Side-chain swaps in an antibody against a YprB ribonuclease H-like protein

The target was the YprB ribonuclease H-like domain-containing protein from Terriglobales, possibly a single domain of it.

Target sequence: MATLVVDTGQDIVGIYSVQSRCFRFYRDQSIARAIRRLQSAHEVITYNGKHYDLEKLGKFAGLSSALPLKGVHSDMRSICWSDRIWGMDLISTYKMHLGDCPTFPDTHEGSVECDCYMTFKLWQLWNETN

Starting antibody Fv, numbered sequentially along each chain: VH: QVQLQQSGPGLVKPSGTLSLTCAVSGASVSSKGIWSWVRQSPGRGLEWIGGIMSNGSANYSPSLKSRVTMSVDQPKNQFSLHLTSVTAADTAVYYCARLRSKDAYWGQGTLVTVSS VL: DIQLTQSPSSLSVSVGDRVTITCRASQAIYKNLAWYQQKPGKAPKLLLYAADKLQSGVPSRFSGSGSGTDFTLTISSLQPEDFATYYCQHGLLRTFFGGGTKVEIK

Predicted complex (target, then binder):
């Protein structure tokens, strides 16, 4: 049963598997494999994917809608905040609950991996406390 | 239902190590919750020391980080606090706790005095 | 990190009085605030979580409000068992406490 954290960049998708503790990038044509992997997962975890990541992936798949998922979608922005509170970005939310953000390379890849890490840690904290 | 029972010496010499253990009953220490240590002295009120998740992921107060470690002992169903290089300023009542969003369970408290 | 500033630091009151204690967070924390009661020689006891939710077994004379940076704890009619020190608290893994408010007999 796969639990996957996903973040999307301009032309890349990063996926972290909670069970395997492995992180992987997908680019260009391989994004289709990322989409299939996410659609078969038991749980997909995002930060604001309800309005951003799943919409982008749906568009990549040629859909007029967010990417449909077979499993549970856990949107950590929705869990941590209400939709009525605008401007609560991932970094600010992470700092509020977990303290200083870790340092990752200043690259597109580094940013996607950092966001997956922060999203995973928020999800982990929520599960430990709820 | 969940109960936390503290143990450890109440007197520690300066420059020594303060070591406390919290025995958990009514729940597994590997179950959900943040396993935390908090201390209280007359001049400071309640002061958070650190918290540890069941997977060993820990976070410590910045002011104590260089001197503190916490650990979970799943076979004994316990979690522990170690604070090194203690001074009189570390004299306090120490509490263990299990913290979640909707509940909290606290140990009975242990007065630890740092004195020659 | 988040600082919680409680006021007042103490107050002298009589049984039956309405008591209001405030807690201000250094930045917005939504409803991620708890209130604790502590009596001498005892561990803190959770009264409210999520700013305004009563913990099981807590009398309804206790209530809370706030959803940003400014939070209040109210005791509608103080009872003899309510003389204690009250703390606001934020966070679970990283935990922050207010300085406390001692509620004592006049």
């Amino acid at each position: 049963m796969a639990t996957l954290v996903v973040d999307t960049g301009q032309d890349i998708v990063g996926i972290y598997s909670v069970q395997s503790r492995c992180f992987r990038f997908y680019r260009d044509q391989s994004i289709a494999r990322a989409i299939r992997r996410l659609q078969s997962a038991h749980e997909v975890i995002t930060y604001n994917g309800k309005h951003y990541d799943l919409e982008k992936l749906g568009k990549f798949a040629g859909l007029s809608s967010a990417l449909p998922l077979k499993g549970v979608h856990s949107d950590m922005r929705s869990i941590c905040w209400s939709d009525r509170i605008w401007g609560m970005d991932l970094i600010s939310t992470y700092k509020m609950h977990l303290g200083d953000c870790p340092t990752f390379p200043d690259t597109h890849e580094g940013s996607v991996e950092c966001d997956c890490y922060m999203t995973f840690k928020l999800w982990q904290l929520w599960n430990e406390t709820n | 239902q969940v109960q936390l029972q503290q143990s450890g010496p109440g007197l520690v010499k300066p420059s020594g190590t303060l070591s406390l253990t919290c025995a958990v009953s009514g729940a597994s220490v590997s179950s959900k919750g943040i396993w935390s240590w908090v201390r209280q002295s007359p001049g400071r009120g309640l002061e958070w020391i650190g918290g540890i998740m069941s997977n060993g992921s820990a976070n410590y107060s910045p002011s104590l980080k260089s001197r503190v470690t916490m650990s979970v002992d799943q076979p004994k169903n316990q979690f522990s606090l170690h604070l090194t290089s203690v001074t009189a300023a570390d004299t306090a009542v120490y509490y263990c706790a299990r913290l979640r969003s909707k509940d909290a369970y606290w140990g009975q408290g242990t007065l630890v005095t740092v004195s020659s | 990190d988040i600082q919680l500033t409680q006021s007042p630091s103490s107050l002298s009151v009589s049984v039956g009085d309405r008591v209001t204690i405030t807690c201000r967070a250094s930045q917005a924390i939504y409803k991620n605030l708890a209130w604790y009661q502590q009596k001498p020689g005892k561990a803190p006891k959770l009264l409210l979580y999520a700013a305004d939710k009563l913990q099981s077994g807590v009398p309804s004379r206790f209530s809370g409000s706030g959803s940003g940076t400014d939070f209040t704890l109210t005791i509608s009619s103080l009872q003899p068992e309510d003389f204690a020190t009250y703390y606001c608290q934020h966070g679970l893994l990283r935990t922050f406490f207010g300085g406390g408010t001692k509620v004592e007999i006049k």

All structures and shifts in binding described here were computed, and none was checked by experiment.

The first round put serine in place of heavy-chain Asn55 and threonine in place of heavy-chain Ser101, and ranked about level with the starting design, which remained the baseline. Position 55, in CDR-H2, only grazed the target either way. Thr101, in CDR-H3, kept the backbone-to-backbone hydrogen bond with target Thr129 and the bond to target Asn130, though it lost a further bond to the Thr129 backbone. Threonine retains serine's hydroxyl, which may explain the tolerance.

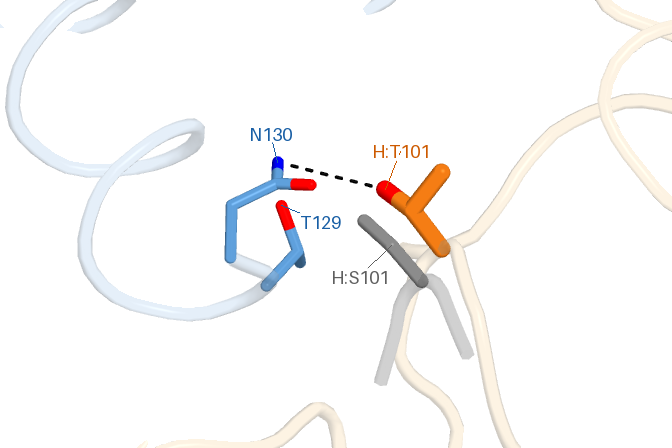
Threonine in place of heavy-chain Ser101 beside target Thr129 and Asn130, with the old side chain gray, the new one orange and target residues blue. The close-ups each come from a single predicted structure, whose polar contacts are dashed; the text follows the consensus of the predictions, so the two can differ.

With asparagine in place of both heavy-chain Ser31 and light-chain Leu92, the design ranked far worse. Ser31 had only brushed target Glu128, while Leu92, in CDR-L3, had packed against target Thr129. The variant could not be placed reliably on the target. Losing a nonpolar contact is a plausible cause, but either swap could have been responsible.

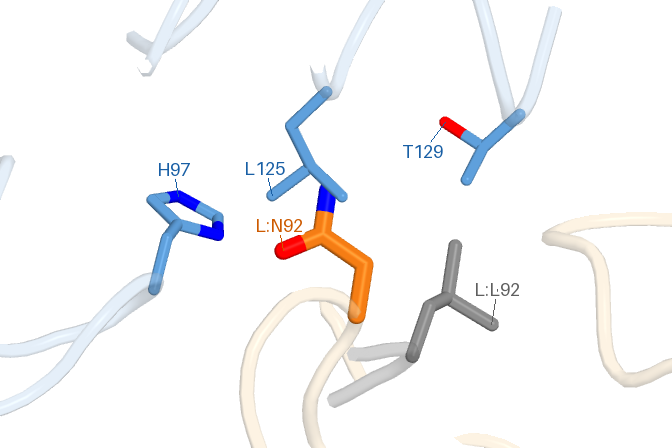
Asparagine in place of light-chain Leu92, overlaid on the baseline pose near target His97, Leu125 and Thr129.

Tyrosine in place of heavy-chain Arg100 was predicted to destabilize the complex severely. This CDR-H3 arginine had rested against target Thr129, and without it no dependable binding arrangement emerged. A rigid ring may fit poorly where a flexible, positively charged side chain had lain.

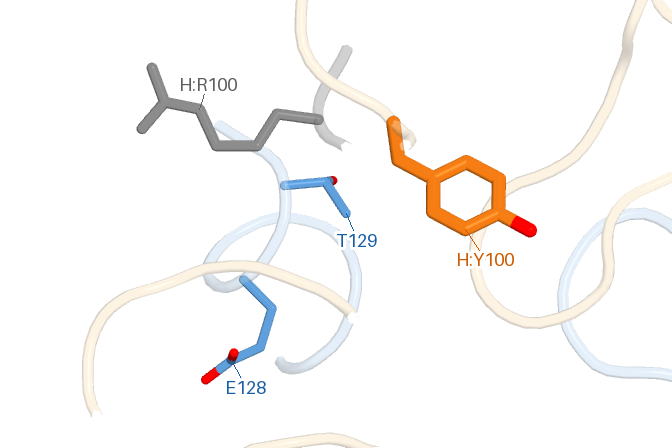
Tyrosine in place of heavy-chain Arg100, overlaid on the baseline pose near target Glu128 and Thr129.

Next came lysine in place of heavy-chain Gly33, and the modelled interaction got much weaker. The backbone of this CDR-H1 glycine had hydrogen-bonded to that of target Glu128, whereas the variant's position was uncertain. Lysine might seem a natural partner for glutamate, but so close an approach probably left little room for a side chain.

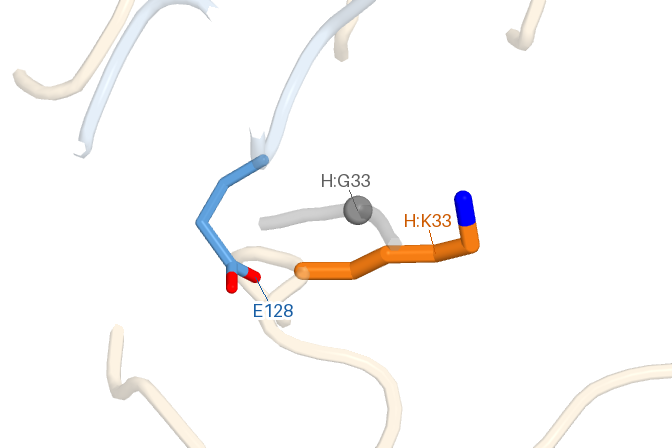
Lysine in place of heavy-chain Gly33, overlaid on the baseline pose near target Glu128.

Glutamate in place of heavy-chain Arg100, together with arginine in place of light-chain Leu92, ranked far worse. Both original residues had packed against target Thr129, and no trustworthy complex was obtained. Glutamate could have repelled nearby target Glu128, and arginine brought charge to a nonpolar contact, but their effects could not be separated.

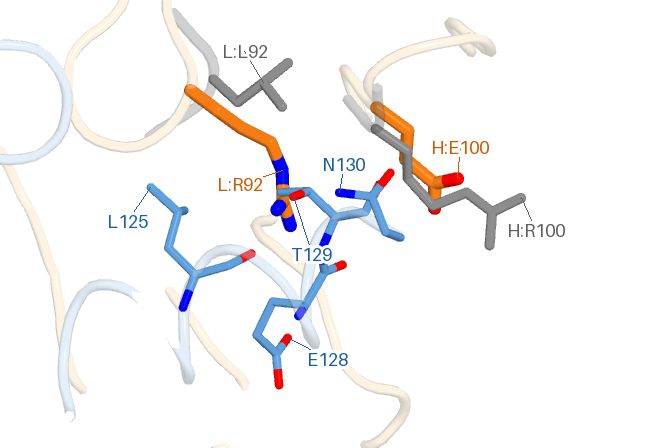
Glutamate in place of heavy-chain Arg100 and arginine in place of light-chain Leu92, overlaid on the baseline pose near target Leu125, Glu128, Thr129 and Asn130.

Serine in place of heavy-chain Asn55, now paired with leucine in place of light-chain Ile29, ranked better, and both swaps entered the baseline. Ser55 still just skimmed target Gln124. In CDR-L1, Ile29 had packed against target Met96, while Leu29 only brushed it and target Trp81. Elsewhere, heavy-chain Met53 gained packing on target Leu125, and heavy-chain Lys32 bonded to the backbone of target Asn127. The interface may have settled differently, but the swapped residues' own contacts did not explain the gain.

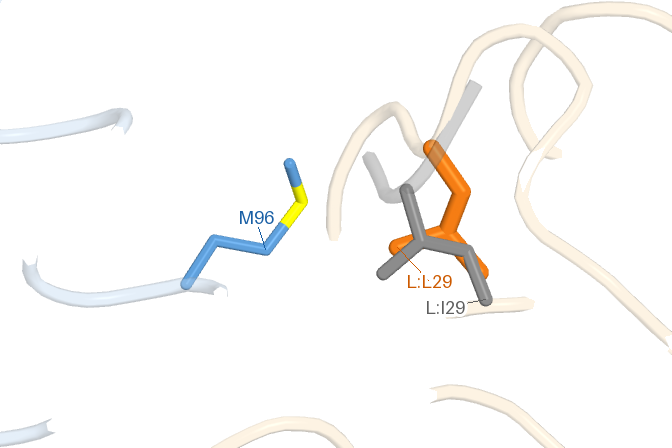
Leucine in place of light-chain Ile29 beside target Met96.

The ranking hardly moved with threonine in place of heavy-chain Ser101 and glycine in place of light-chain Tyr30, so the baseline stood. Thr101 preserved serine's hydrogen bonds to target Thr129 and Asn130. Gly30 made only faint contact with target Trp81 and Ile85, where tyrosine had packed, suggesting that the ring contributed less than its size implied.

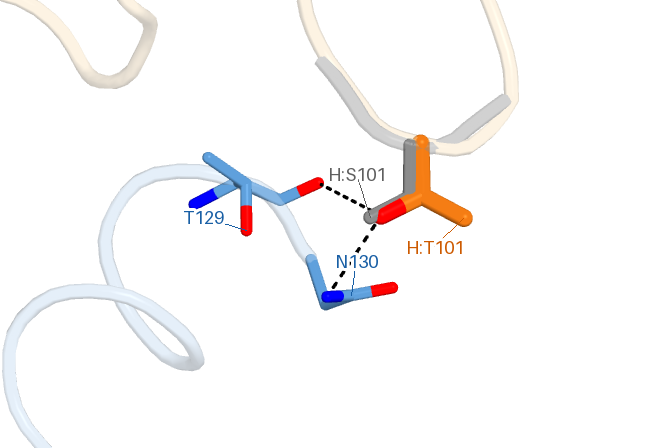
Threonine in place of heavy-chain Ser101 beside target Thr129 and Asn130.

Tryptophan in place of light-chain His90 made the modelled interaction stronger and was carried forward. In CDR-L3, histidine had packed against target Met96, and tryptophan reached target His97 as well. Light-chain Gln27, Tyr30 and Arg94 gained packing on target Met96, Cys80 and His97, respectively. The broader, more hydrophobic ring probably filled this region better, outweighing a lost backbone hydrogen bond from heavy-chain Ser54 to target Glu128.

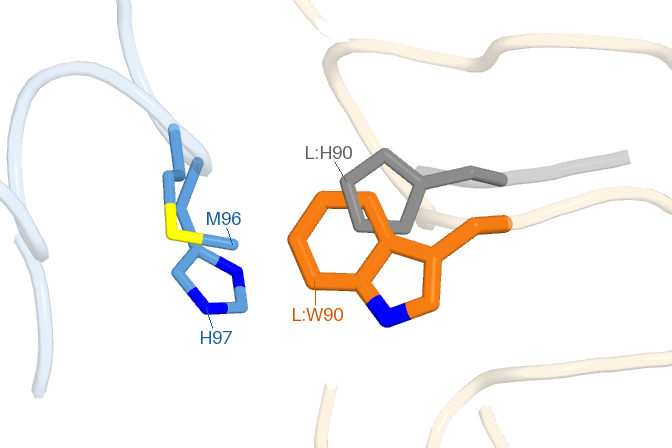
Tryptophan in place of light-chain His90 beside target Met96 and His97.

Proline in place of heavy-chain Ala58 left the ranking essentially unchanged and was not kept. Neither residue made lasting contact with the target, and CDR-H2 apparently tolerated the stiffer backbone.

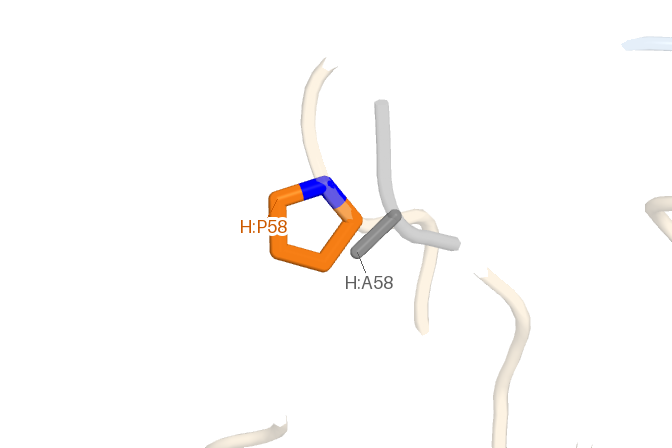
Proline in place of heavy-chain Ala58, with no target residue near enough to draw.

A round with methionine in place of heavy-chain Ile34 and isoleucine in place of light-chain Leu93 ranked far worse. Ile34, in CDR-H1, had packed against target Leu125 and Thr129, but Met34 merely grazed Thr129. Ile93 actually sat more snugly against target Leu98 and Leu125 than leucine had, while light-chain Ile2 lost its packing on target Met96. The compact, branched shape of Ile34 may have mattered, although neither swap was tested alone.

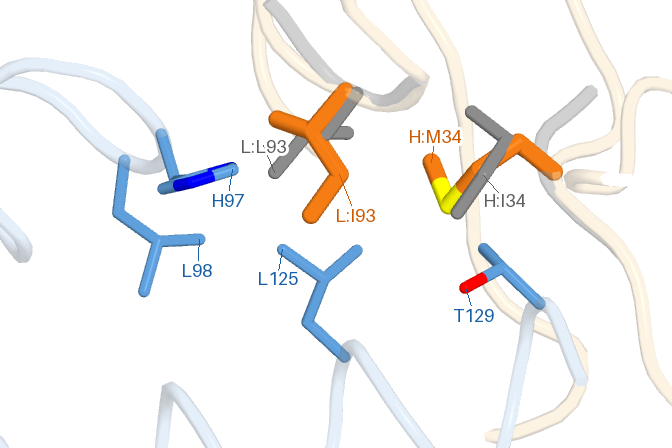
Methionine in place of heavy-chain Ile34 and isoleucine in place of light-chain Leu93, near target His97, Leu98, Leu125 and Thr129.

Leucine in place of heavy-chain Asn59 and tyrosine in place of heavy-chain Leu99 were together predicted to stabilize the complex, and both joined the baseline. Asn59, in CDR-H2, had hydrogen-bonded to the backbone of target Leu98, and Leu59 packed against that residue instead. Position 99, in CDR-H3, stayed in marginal contact with target Thr129, and heavy-chain Ser54 regained its backbone bond to target Glu128. Hydrophobic packing may have been worth more than an exposed hydrogen bond, but the credit belonged to the pair.

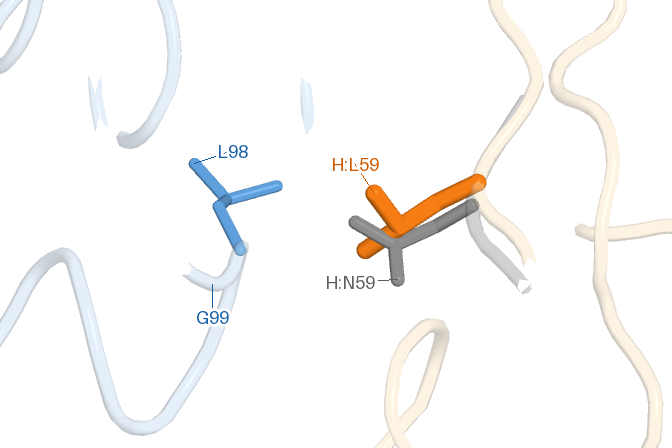
Leucine in place of heavy-chain Asn59 beside target Leu98 and Gly99.

With arginine in place of light-chain Tyr30, the modelled interaction got far weaker. Tyrosine had lain across target Cys80, Trp81, Ser82 and Ile85, and the variant had no reliable placement. Since glycine had been tolerated here in an earlier pairing, the likelier problem was a long, charged side chain against a largely nonpolar patch, rather than loss of the ring.

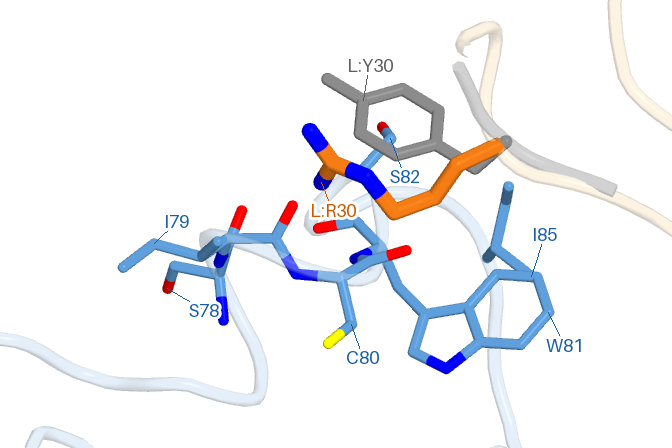
Arginine in place of light-chain Tyr30, overlaid on the baseline pose near target Cys80, Trp81, Ser82 and Ile85.

Lysine in place of heavy-chain Gly33, this time with glutamine in place of light-chain Arg94, ranked far worse. Gly33 had bonded to target Glu128. Arg94, in CDR-L3, had bonded to the backbones of target Lys95 and Met96 and packed along target His97, Leu98 and Gly99. The resulting complex was too uncertain to interpret. Lys33 alone had already been highly damaging, so the round revealed little about glutamine.

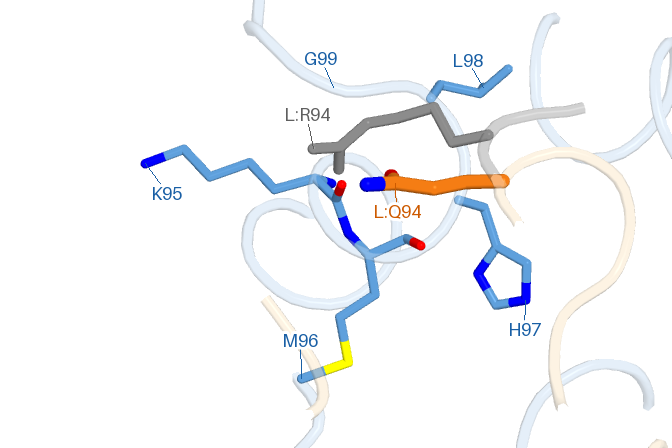
Glutamine in place of light-chain Arg94 near target Lys95, Met96, His97, Leu98 and Gly99.

Leucine in place of light-chain Lys31 and tyrosine in place of light-chain Asn32 made no clear difference to the ranking, and neither was retained. In CDR-L1, Leu31 brushed target Ile79 where lysine had made no consistent contact, and Tyr32 packed against target His97, which asparagine had only skimmed. Heavy-chain Ser54 lost its backbone bond to target Glu128, perhaps offsetting these additions.

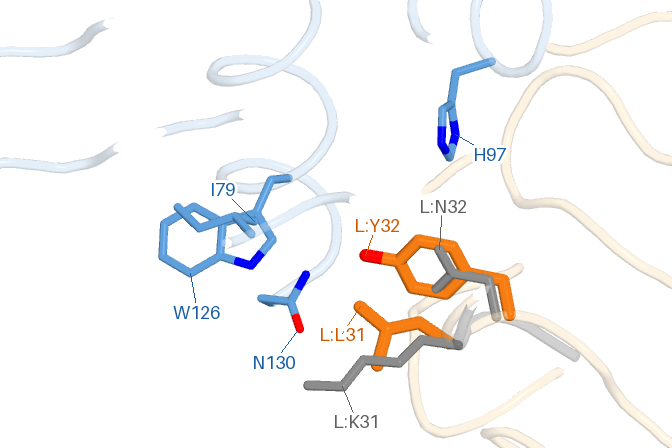
Leucine in place of light-chain Lys31 and tyrosine in place of light-chain Asn32, near target Ile79, His97, Trp126 and Asn130.

Lysine in place of light-chain Leu29 was predicted to destabilize the complex greatly. Leucine had lightly touched target Trp81, Ile85 and Met96. Lysine lost the Met96 contact, and neighboring light-chain Tyr30 stopped packing against Ile85, although heavy-chain Gly33 gained a backbone bond to target Glu128. Isoleucine and leucine had both been accommodated, so this position probably needed a hydrophobic residue to support CDR-L1.

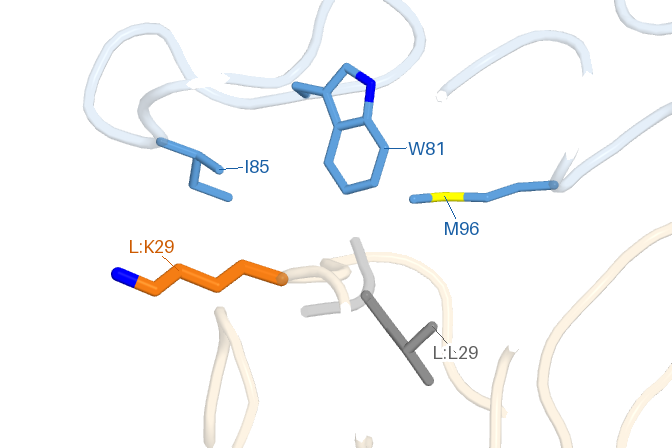
Lysine in place of light-chain Leu29 near target Trp81, Ile85 and Met96.

Proline in place of heavy-chain Ala58, tried on the updated baseline, again ranked about the same and was set aside. The position stayed clear of the target. Heavy-chain Ser55 gained a hydrogen bond to target Glu128 while heavy-chain Ser54 lost its backbone bond there, apparently an even exchange.

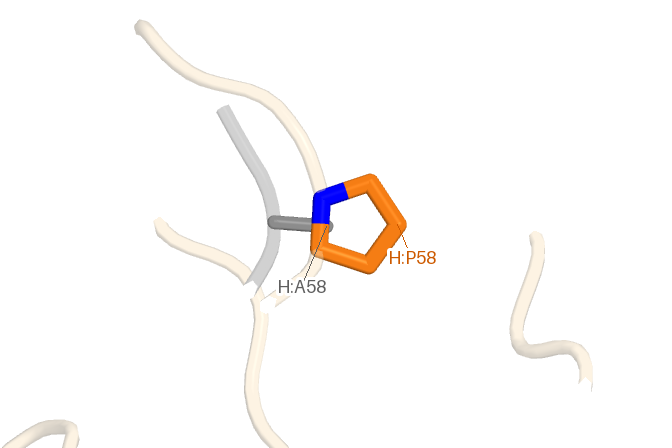
Proline in place of heavy-chain Ala58, with no target residue within drawing range.

The best design overall carried heavy-chain Ser55, Leu59 and Tyr99 with light-chain Leu29 and Trp90. It ranked far better than the start, and its interface was predicted with confidence.

Final sequence: VH: QVQLQQSGPGLVKPSGTLSLTCAVSGASVSSKGIWSWVRQSPGRGLEWIGGIMSSGSALYSPSLKSRVTMSVDQPKNQFSLHLTSVTAADTAVYYCARYRSKDAYWGQGTLVTVSS VL: DIQLTQSPSSLSVSVGDRVTITCRASQALYKNLAWYQQKPGKAPKLLLYAADKLQSGVPSRFSGSGSGTDFTLTISSLQPEDFATYYCQWGLLRTFFGGGTKVEIK

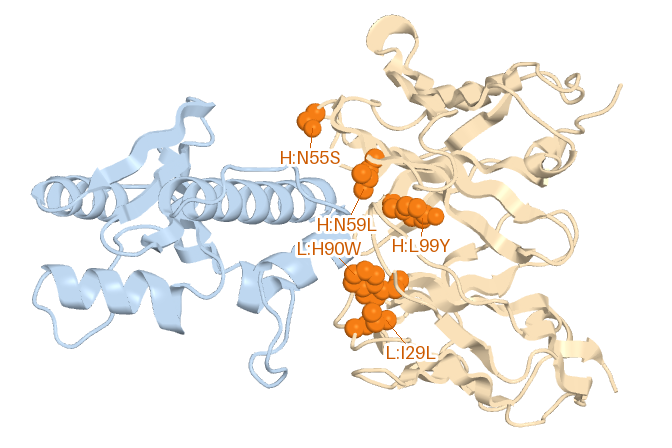
The whole final complex, with the target pale blue, the antibody pale orange and side chains that differ from the start as orange spheres.

Along target Asn127 to Asn130, the predictions favored close backbone contact and small polar groups: glycine at heavy-chain 33, serine at heavy-chain 54, and serine or threonine at heavy-chain 101. Heavy-chain Lys32, Ile34, Met53 and Arg100 and light-chain Leu92 supplied the packing around this stretch and target Leu125.

Across target Lys95 to Gly99, the predictions favored a large aromatic residue at light-chain 90 and, less certainly, leucine at heavy-chain 59, with light-chain Arg94 bonding to the target backbone. Near target Trp81 and Ile85, they favored an aliphatic residue at light-chain 29 and an uncharged one at light-chain 30.

The swaps predicted most clearly to be worth avoiding were lysine at heavy-chain 33, tyrosine at heavy-chain 100, and positive charge at light-chain 29 or 30. Replacing heavy-chain Ile34 or light-chain Leu92 also looked risky, though that evidence came only from paired swaps.